# Mutating a nanobody against an archaeal nascent polypeptide-associated complex protein

Target, the nascent polypeptide-associated complex protein from Euryarchaeota: MAKKPAGMRGINPKAMNQMMKQMGIDSSEIENVEQVIIRTADTEIIFDDASVTKVAAPGMLTYQVVGNPREVPRETPIPEEDIALVAEQTGKSQDEARAALKETGGDLAEAIMKLSE

Starting binder, a 119-residue nanobody: QVQLVESGGGLVQAGGSLRLSCGASGTISLLIWMGWYRQASGKQRELVASILAGGTTEYADSVKGRFTISRDNAKNTVYLQMNSLKPEDTAVYYCKAFEFLLGTWYEYWGQGTQVTVSS

This is the structural model for those sequences.
């Protein structure tokens, strides 16, 4: 009869959490997460309904993100001051100014021209 | 699932050195805790050394100053450098890890590697 350590084993969650705390490892759920965005130079990885768990121990802090991500090309952020300027110059709403700047790739003069038509 | 594979055991003269390695495969997450246990013939398995992903270590009193645990987080690999070996260090050495995945902790053991220290 051979005894081999098995791979994965289910353990009572309360007993496991207490053992982890005794080793200085603490985990907690981050509540009410609306979105997680991992932004790289040219892409974004977006979780719209992620569950996020913080795991902390001496000398380390990690976040575990669980969900169904989508990966999209990164858009250059539109500065709020540019949106405000376009809205002021054209008399249009902030949402209209934002959309115009998005259509023109951040070009202020072009966005103002579009909204003044 | 996660598989832990030890290597580096063998026969060595007292006063000698060995380096054990344990590689983890089959995981997409960082193993938060990794460690080494040993079991001498007829004895209970005992913790030798442990290391957290952040680098914090713990050692059994019987090995302090002689053994050094380290890890490579990118590879999920843990090492045990064993110096100034004594016949009392003779045992099967087991790698152990904890994984936190989907809100649950999982415990994994390796198959073990024999270390024999002769007089």

The site on the target includes a helical patch (Met16, Met19, Met20, Met23), strand residues (Ser27 to Glu29, Thr53, Val55, Met60, Gln64, Val66), and loop residues such as Ile25 and Pro58. The nanobody meets it mainly through CDR3, with support from CDR1 and CDR2.

Numbering runs sequentially along each chain and follows no antibody scheme. All mutations are in the binder, and the baseline is the best design so far. Every structure and outcome here is computed, not measured, and real binding may differ.

## Candidate 1

The mutations are T56V in CDR2, and F100R and L102S in CDR3. Thr56 hydrogen-bonds to the backbone of target Pro58. Phe100 packs against the target's Ser27, Thr53, Val55 and Gln64, and Leu102 against its Val66. Both make backbone hydrogen bonds to that glutamine.

The predicted effect is neutral, and the baseline stays. In a shifted pose, Arg100 hydrogen-bonds to target Ser27 and forms a salt bridge with Glu29. Val56 merely rests on target Pro58, and Ser102 hardly engages. Polar gains may offset the lost packing and hydrogen bonds.

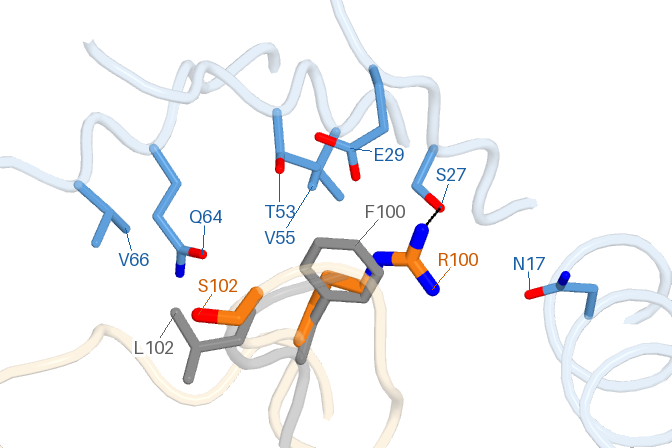
F100R and L102S near target Ser27, Glu29, Gln64 and Val66, with old side chains gray, new ones orange and target residues blue. Only one of the repeated predictions is pictured each time, with dashes for its possible hydrogen bonds; only those that persist from model to model count as bonds in the text.

## Candidate 2

F100N, L101Y and G103M all lie in CDR3. Phe100 covers the target's strands around Val55, while Leu101 and Gly103 only graze its Gln64.

This candidate is superior by the score and becomes the baseline. The pose moves, and Asn100 keeps the backbone bond to target Gln64, adds another hydrogen bond to it, and packs on Val55. Met103 reaches the target's Ser27, Ser28 and Glu29, while Tyr101 stays peripheral. An amide plausibly suits this partly polar surface, and methionine covers ground that glycine cannot, but their contributions are not separable.

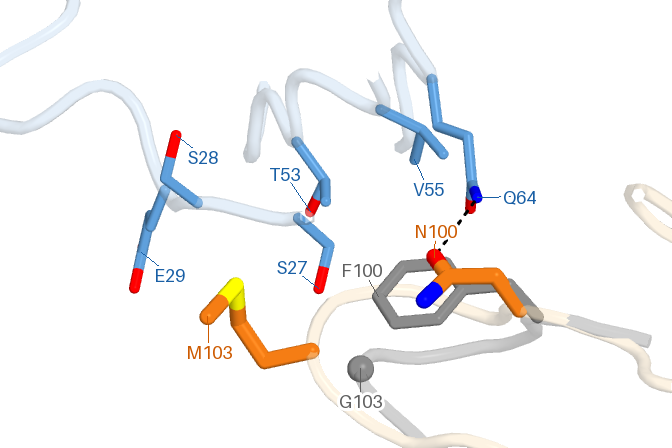
F100N and G103M with target Ser27, Ser28, Glu29, Val55 and Gln64.

## Candidate 3

I32V, A53I and F98Y change CDR1, CDR2 and CDR3, respectively. Ile32 touches the target's Ile25, Ala57 and Met60, Ala53 its Met60, and Phe98 its methionine patch.

The design is predicted to bind better, and all three mutations carry forward. Val32 keeps only target Ile25, Ile53 lies on Met60, and Tyr98 holds Met16, Met19 and Met20 but releases Met23. Binder Asn100 loses its backbone bond. The larger Ile53 may cover the methionine better, but the contacts do not clearly explain the gain.

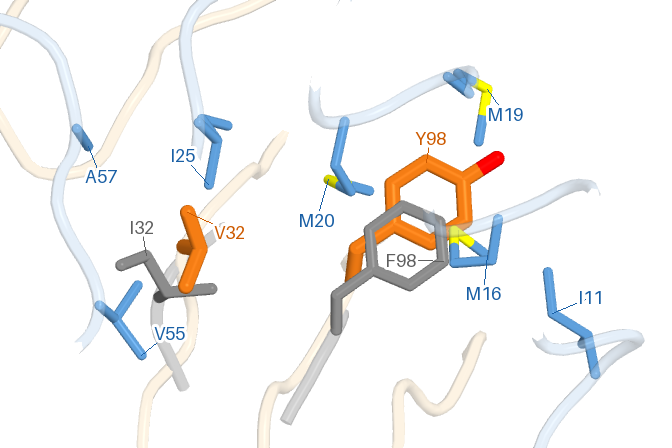
F98Y and I32V with target Met16, Met19, Met20, Ile25 and Ala57.

## Candidate 4

CDR3 receives N100Y, L102E and Y106W. Asn100 and the Leu102 backbone hydrogen-bond to target Gln64. Leu102 also touches the target's Val66, and Tyr106 its Met8.

The predicted effect is negative, so the baseline holds. Tyr100 packs on the target's strands and Trp106 adds its Lys4, but Glu102 finds no stable partner and binder Met103 leaves target Ser27 and Ser28. A charge may suit the spot beside the valine poorly, or the new ring at 100 may displace Met103.

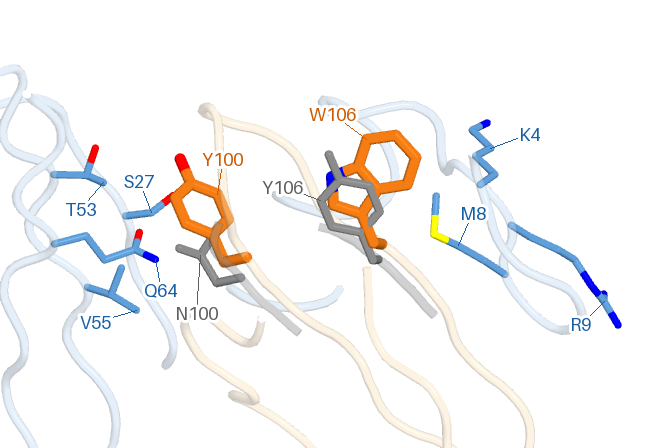
N100Y and Y106W with target Lys4, Met8, Ser27, Val55 and Gln64.

## Candidate 5

W105L replaces a CDR3 tryptophan that packs against the target's Met16, Met20 and Ile25 and hydrogen-bonds to its Asn17.

The mutation is expected to hurt and is dropped. Leu105 touches target Met16, Met20 and Met23, but neither Ile25 nor Asn17. Binder Tyr98 also slides from target Met16 and Met20 toward Met23. Hydrophobicity alone seems insufficient here, since leucine offers neither a flat ring nor a polar group.

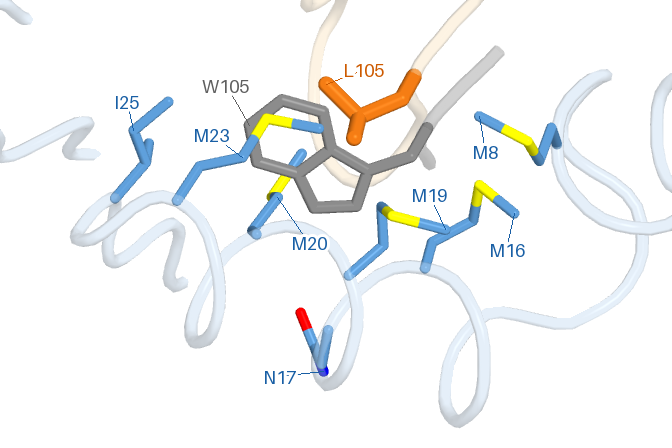
W105L with target Met16, Asn17, Met20, Met23 and Ile25.

## Candidate 6

S29D in CDR1 joins T56S and Y98M. Ser29 and Thr56 only brush the target's Gln64 and Pro58, respectively, while Tyr98 lies across its Met16, Met19 and Met20.

The combination is inferior by the score and is set aside. Met98 retains only target Met20, Asp29 has no lasting contact, and Ser56 remains marginal. Reduced coverage of the helix is a likely cause, as a flexible chain replaces a broad ring.

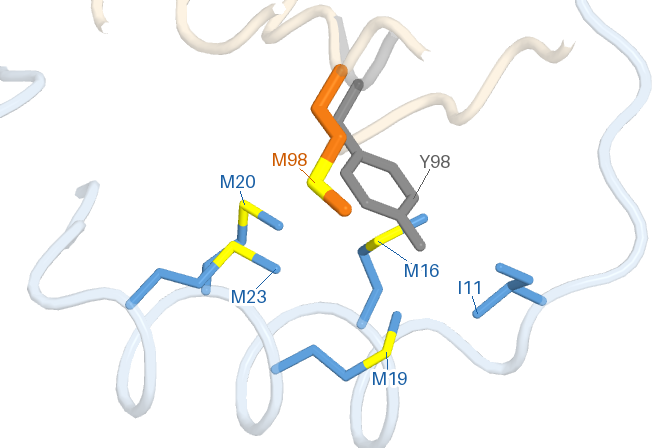
Y98M with target Met16, Met19 and Met20.

## Candidate 7

S29F comes with two reversions, V32I and M103G. Ser29 skims target Gln64, Val32 touches target Ile25, and Met103 lies along the target's Ser27 to Glu29.

Predicted binding is worse, and the baseline stands. The nanobody repositions, with Phe29 on target Gln64 and Ile32 adding Val55, which binder Leu30 gives up. Gly103 makes only faint contact. This fits a useful role for Met103 without proving it.

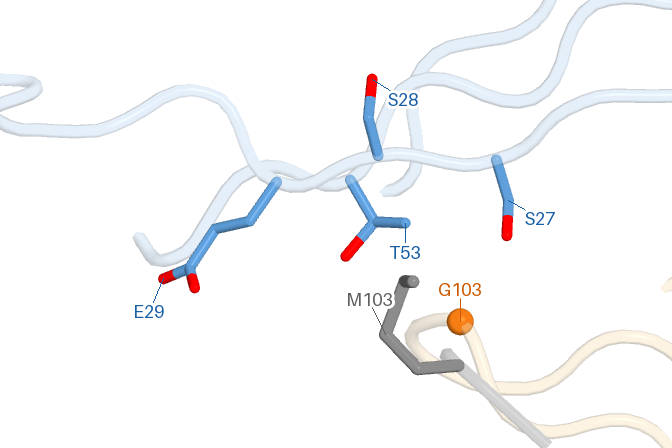
M103G with target Ser27, Ser28, Glu29 and Thr53.

## Candidate 8

The mutations are L52M, Y101R and W105S. Leu52 in CDR2 rests on target Pro58, Tyr101 now sits on target Val66, and Trp105 spans the target's helix and Ile25.

The candidate is far inferior by the score and is discarded. It cannot be placed reliably on the target, so its contacts are unknown. Losing the ring at 105 is a reasonable suspect, given candidate 5, though the other mutations may contribute.

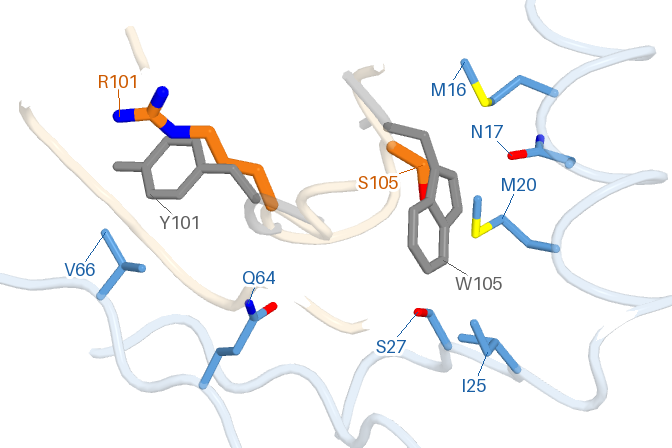
W105S and Y101R with target Met16, Asn17, Met20, Ile25 and Val66.

## Candidate 9

S29V, E99W and N100I are applied together. Ser29 is at the edge of target Gln64, Glu99 in CDR3 has no regular partner, and Asn100 hydrogen-bonds to that glutamine.

The set is expected to hurt and is not kept. Neither Val29 nor Trp99 settles on the target, and Ile100 bonds to target Gln64 only through its backbone. Binder Leu30 also leaves target Val55. The added hydrophobic surface apparently gains little while costing a polar side chain.

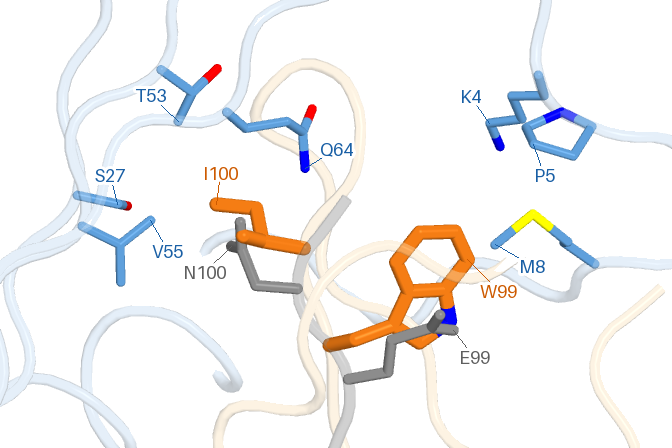
N100I and E99W with target Ser27, Thr53, Val55 and Gln64.

## Candidate 10

Y98F, N100F and Y101L restore three starting residues. In the baseline, Tyr98 contacts the target's methionine patch, Asn100 its Gln64 and Tyr101 its Val66.

This design is predicted to bind worse, leaving the baseline in place. Phe98 misses target Met19, and Leu101 loses Val66. Phe100 regains its strand packing, but binder Met103 moves from target Ser27 and Glu29 to Thr53. As in candidate 4, a ring at 100 may compete with Met103.

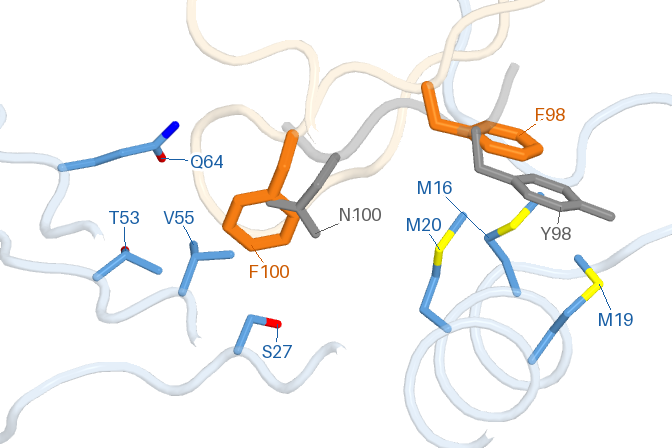
N100F and Y98F with target Met16, Met19, Met20, Val55 and Gln64.

## Candidate 11

G54R in CDR2 accompanies Y98F and Y101T. Gly54 lies just off the target's Pro58, Gly59 and Met60, while Tyr98 and Tyr101 touch its helix and Val66, respectively.

The predicted effect is strongly negative, with no trustworthy binding geometry, and the mutations are dropped. Earlier designs dock with Phe98, so suspicion falls more on the bulky, charged Arg54 or on Thr101.

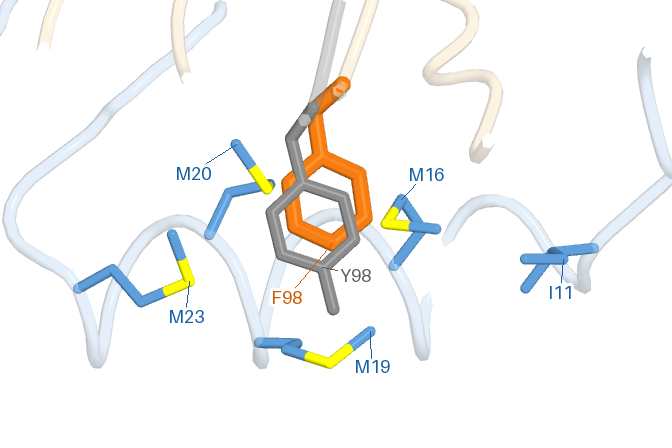
Y98F with target Met16, Met19, Met20 and Met23.

## Candidate 12

W105Y exchanges one CDR3 aromatic for another. Trp105 packs on the target's Met16, Met20 and Ile25 and hydrogen-bonds to its Asn17.

The mutation is expected to help and enters the baseline. Tyr105 preserves that packing, now rests against target Asn17, and hydrogen-bonds to Ser27. Binder Asn100 regains target Val55, although Leu102 lets go of Val66. Tyrosine probably suits this spot because its ring covers the methionines while its hydroxyl can reach the strand.

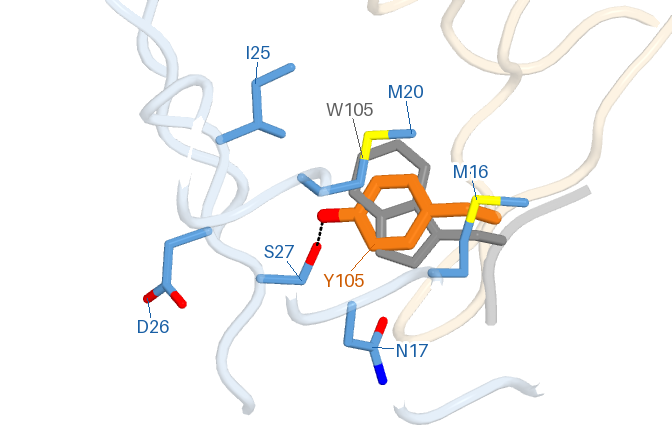
W105Y with target Met16, Asn17, Met20, Ile25 and Ser27.

## Candidate 13

G54T adds a side chain to CDR2 where glycine lightly meets the target's Pro58, Gly59 and Met60.

The result is inferior by the score, so Gly54 stays. Thr54 gains no firm contact, while binder Leu52 loses target Pro58 and binder Tyr106 loses target Pro5. The loop may need glycine's small size or backbone freedom, which would also fit candidate 11.

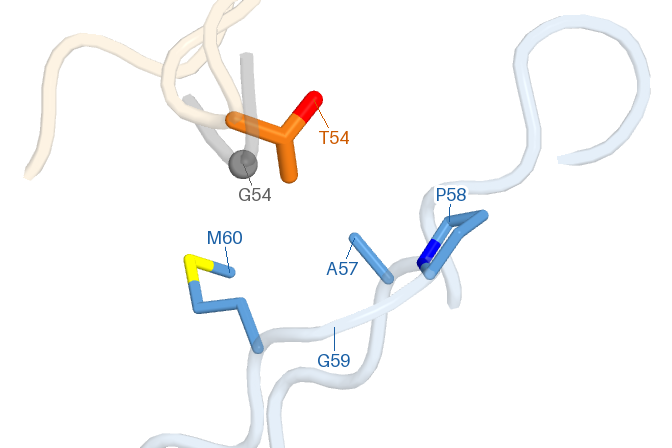
G54T with target Ala57, Pro58, Gly59 and Met60.

## Candidate 14

The mutations are I53Y, Y98P and E107D. Ile53 sits on target Met60 and Tyr98 on the target's helix. Glu107 in CDR3 only grazes the target's Arg9, Ile11 and Met16.

Predicted binding is much worse, and the baseline is retained. No dependable complex emerges. Proline removes the aromatic ring and a backbone hydrogen-bond donor, which could disturb CDR3, but its effect is not isolated.

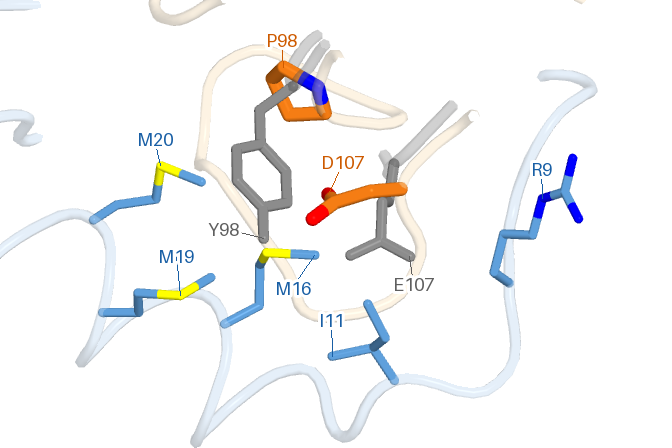
Y98P and E107D, overlaid on the baseline pose, with target Arg9, Ile11, Met16, Met19 and Met20.

## Candidate 15

W33V shrinks a CDR1 residue that packs against target Met23.

The score is essentially unchanged, and the baseline keeps Trp33. Val33 still reaches target Met23. Binder Leu102 gains packing on target Gln64, while Tyr106 loses Pro5. A small hydrophobic side chain appears sufficient here.

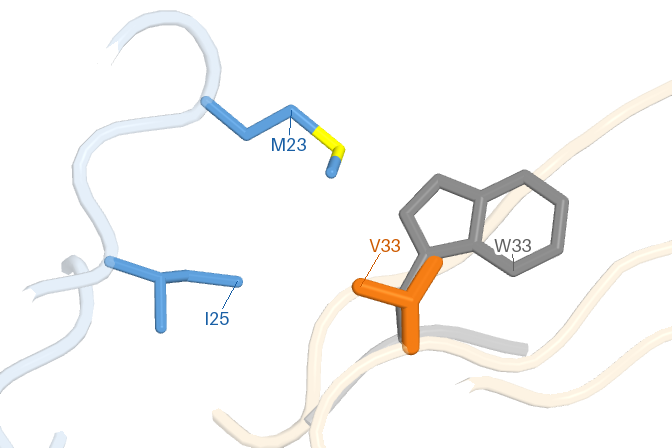
W33V with target Met23 and Ile25.

## Candidate 16

Y98R substitutes arginine for the CDR3 ring lying on the target's Met16, Met19 and Met20.

The mutation is expected to hurt severely and is rejected. The nanobody no longer has a credible placement. This single change marks position 98 as sensitive, probably because the methionines offer nothing to compensate a buried charge.

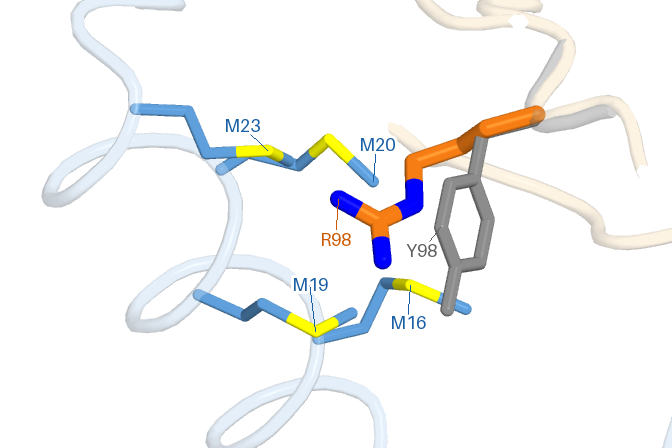
Y98R, overlaid on the baseline pose, with target Met16, Met19, Met20 and Met23.

## Candidate 17

L52P is combined with L102Y and Y108N in CDR3. Leu52 packs on target Pro58, the Leu102 backbone bonds to target Gln64, and Tyr108 just reaches target Ala6.

The design is predicted to bind far worse and is not adopted. In an altered pose, Pro52 meets target Met23, Tyr102 keeps the backbone bond, and Asn108 sits free. Binder Asn100 loses target Ser27 and Val55, and binder Tyr105 loses Ile25. Proline may reshape CDR2 and unsettle the interface, though any of the mutations could be responsible.

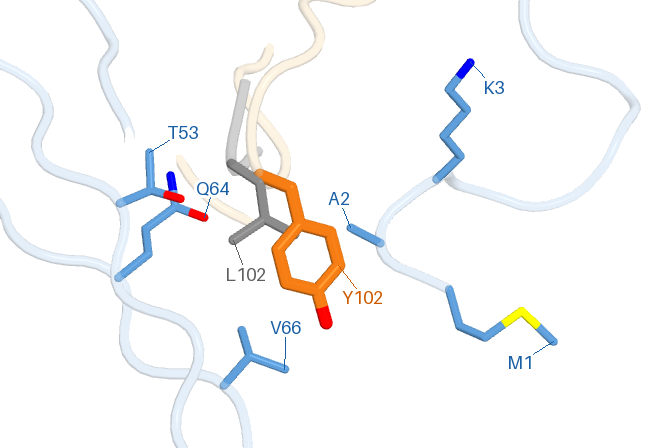
L102Y with target Thr53, Gln64 and Val66.

## The final design

Candidate 12 is the best overall: QVQLVESGGGLVQAGGSLRLSCGASGTISLLVWMGWYRQASGKQRELVASILIGGTTEYADSVKGRFTISRDNAKNTVYLQMNSLKPEDTAVYYCKAYENYLMTYYEYWGQGTQVTVSS

It carries I32V, A53I, F98Y, F100N, L101Y, G103M and W105Y. It is far superior to the start by the score, and its predicted interface is of moderate confidence.

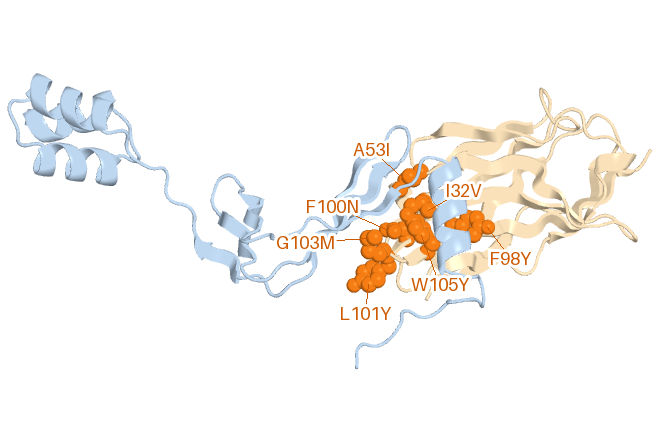
The final complex, with the target pale blue, the binder pale orange and side chains that differ from the start as orange spheres.

## What this target wants

The predictions favor aromatic rings at binder positions 98 and 105, against the target's methionine-rich helix. Tyrosine fares best at both, and at 105 it also hydrogen-bonds to target Ser27. Single mutations argue against arginine at 98 and leucine at 105.

On the strands, the predictions favor Asn100 bonding to target Ser27 and Gln64, a backbone bond from position 102 to that glutamine, and Met103 along target Ser27 and Ser28. These preferences come from combined mutations and are less certain.

Hydrophobic side chains complete the modelled interface: binder Leu30 on target Val55, Val32 on Ile25, Leu52 on Pro58, Ile53 on Met60, and either tryptophan or valine at 33 on Met23. The predictions favor keeping Gly54 and, more tentatively, avoiding proline at 52 or 98 and large hydrophobic residues at 100 alongside Met103.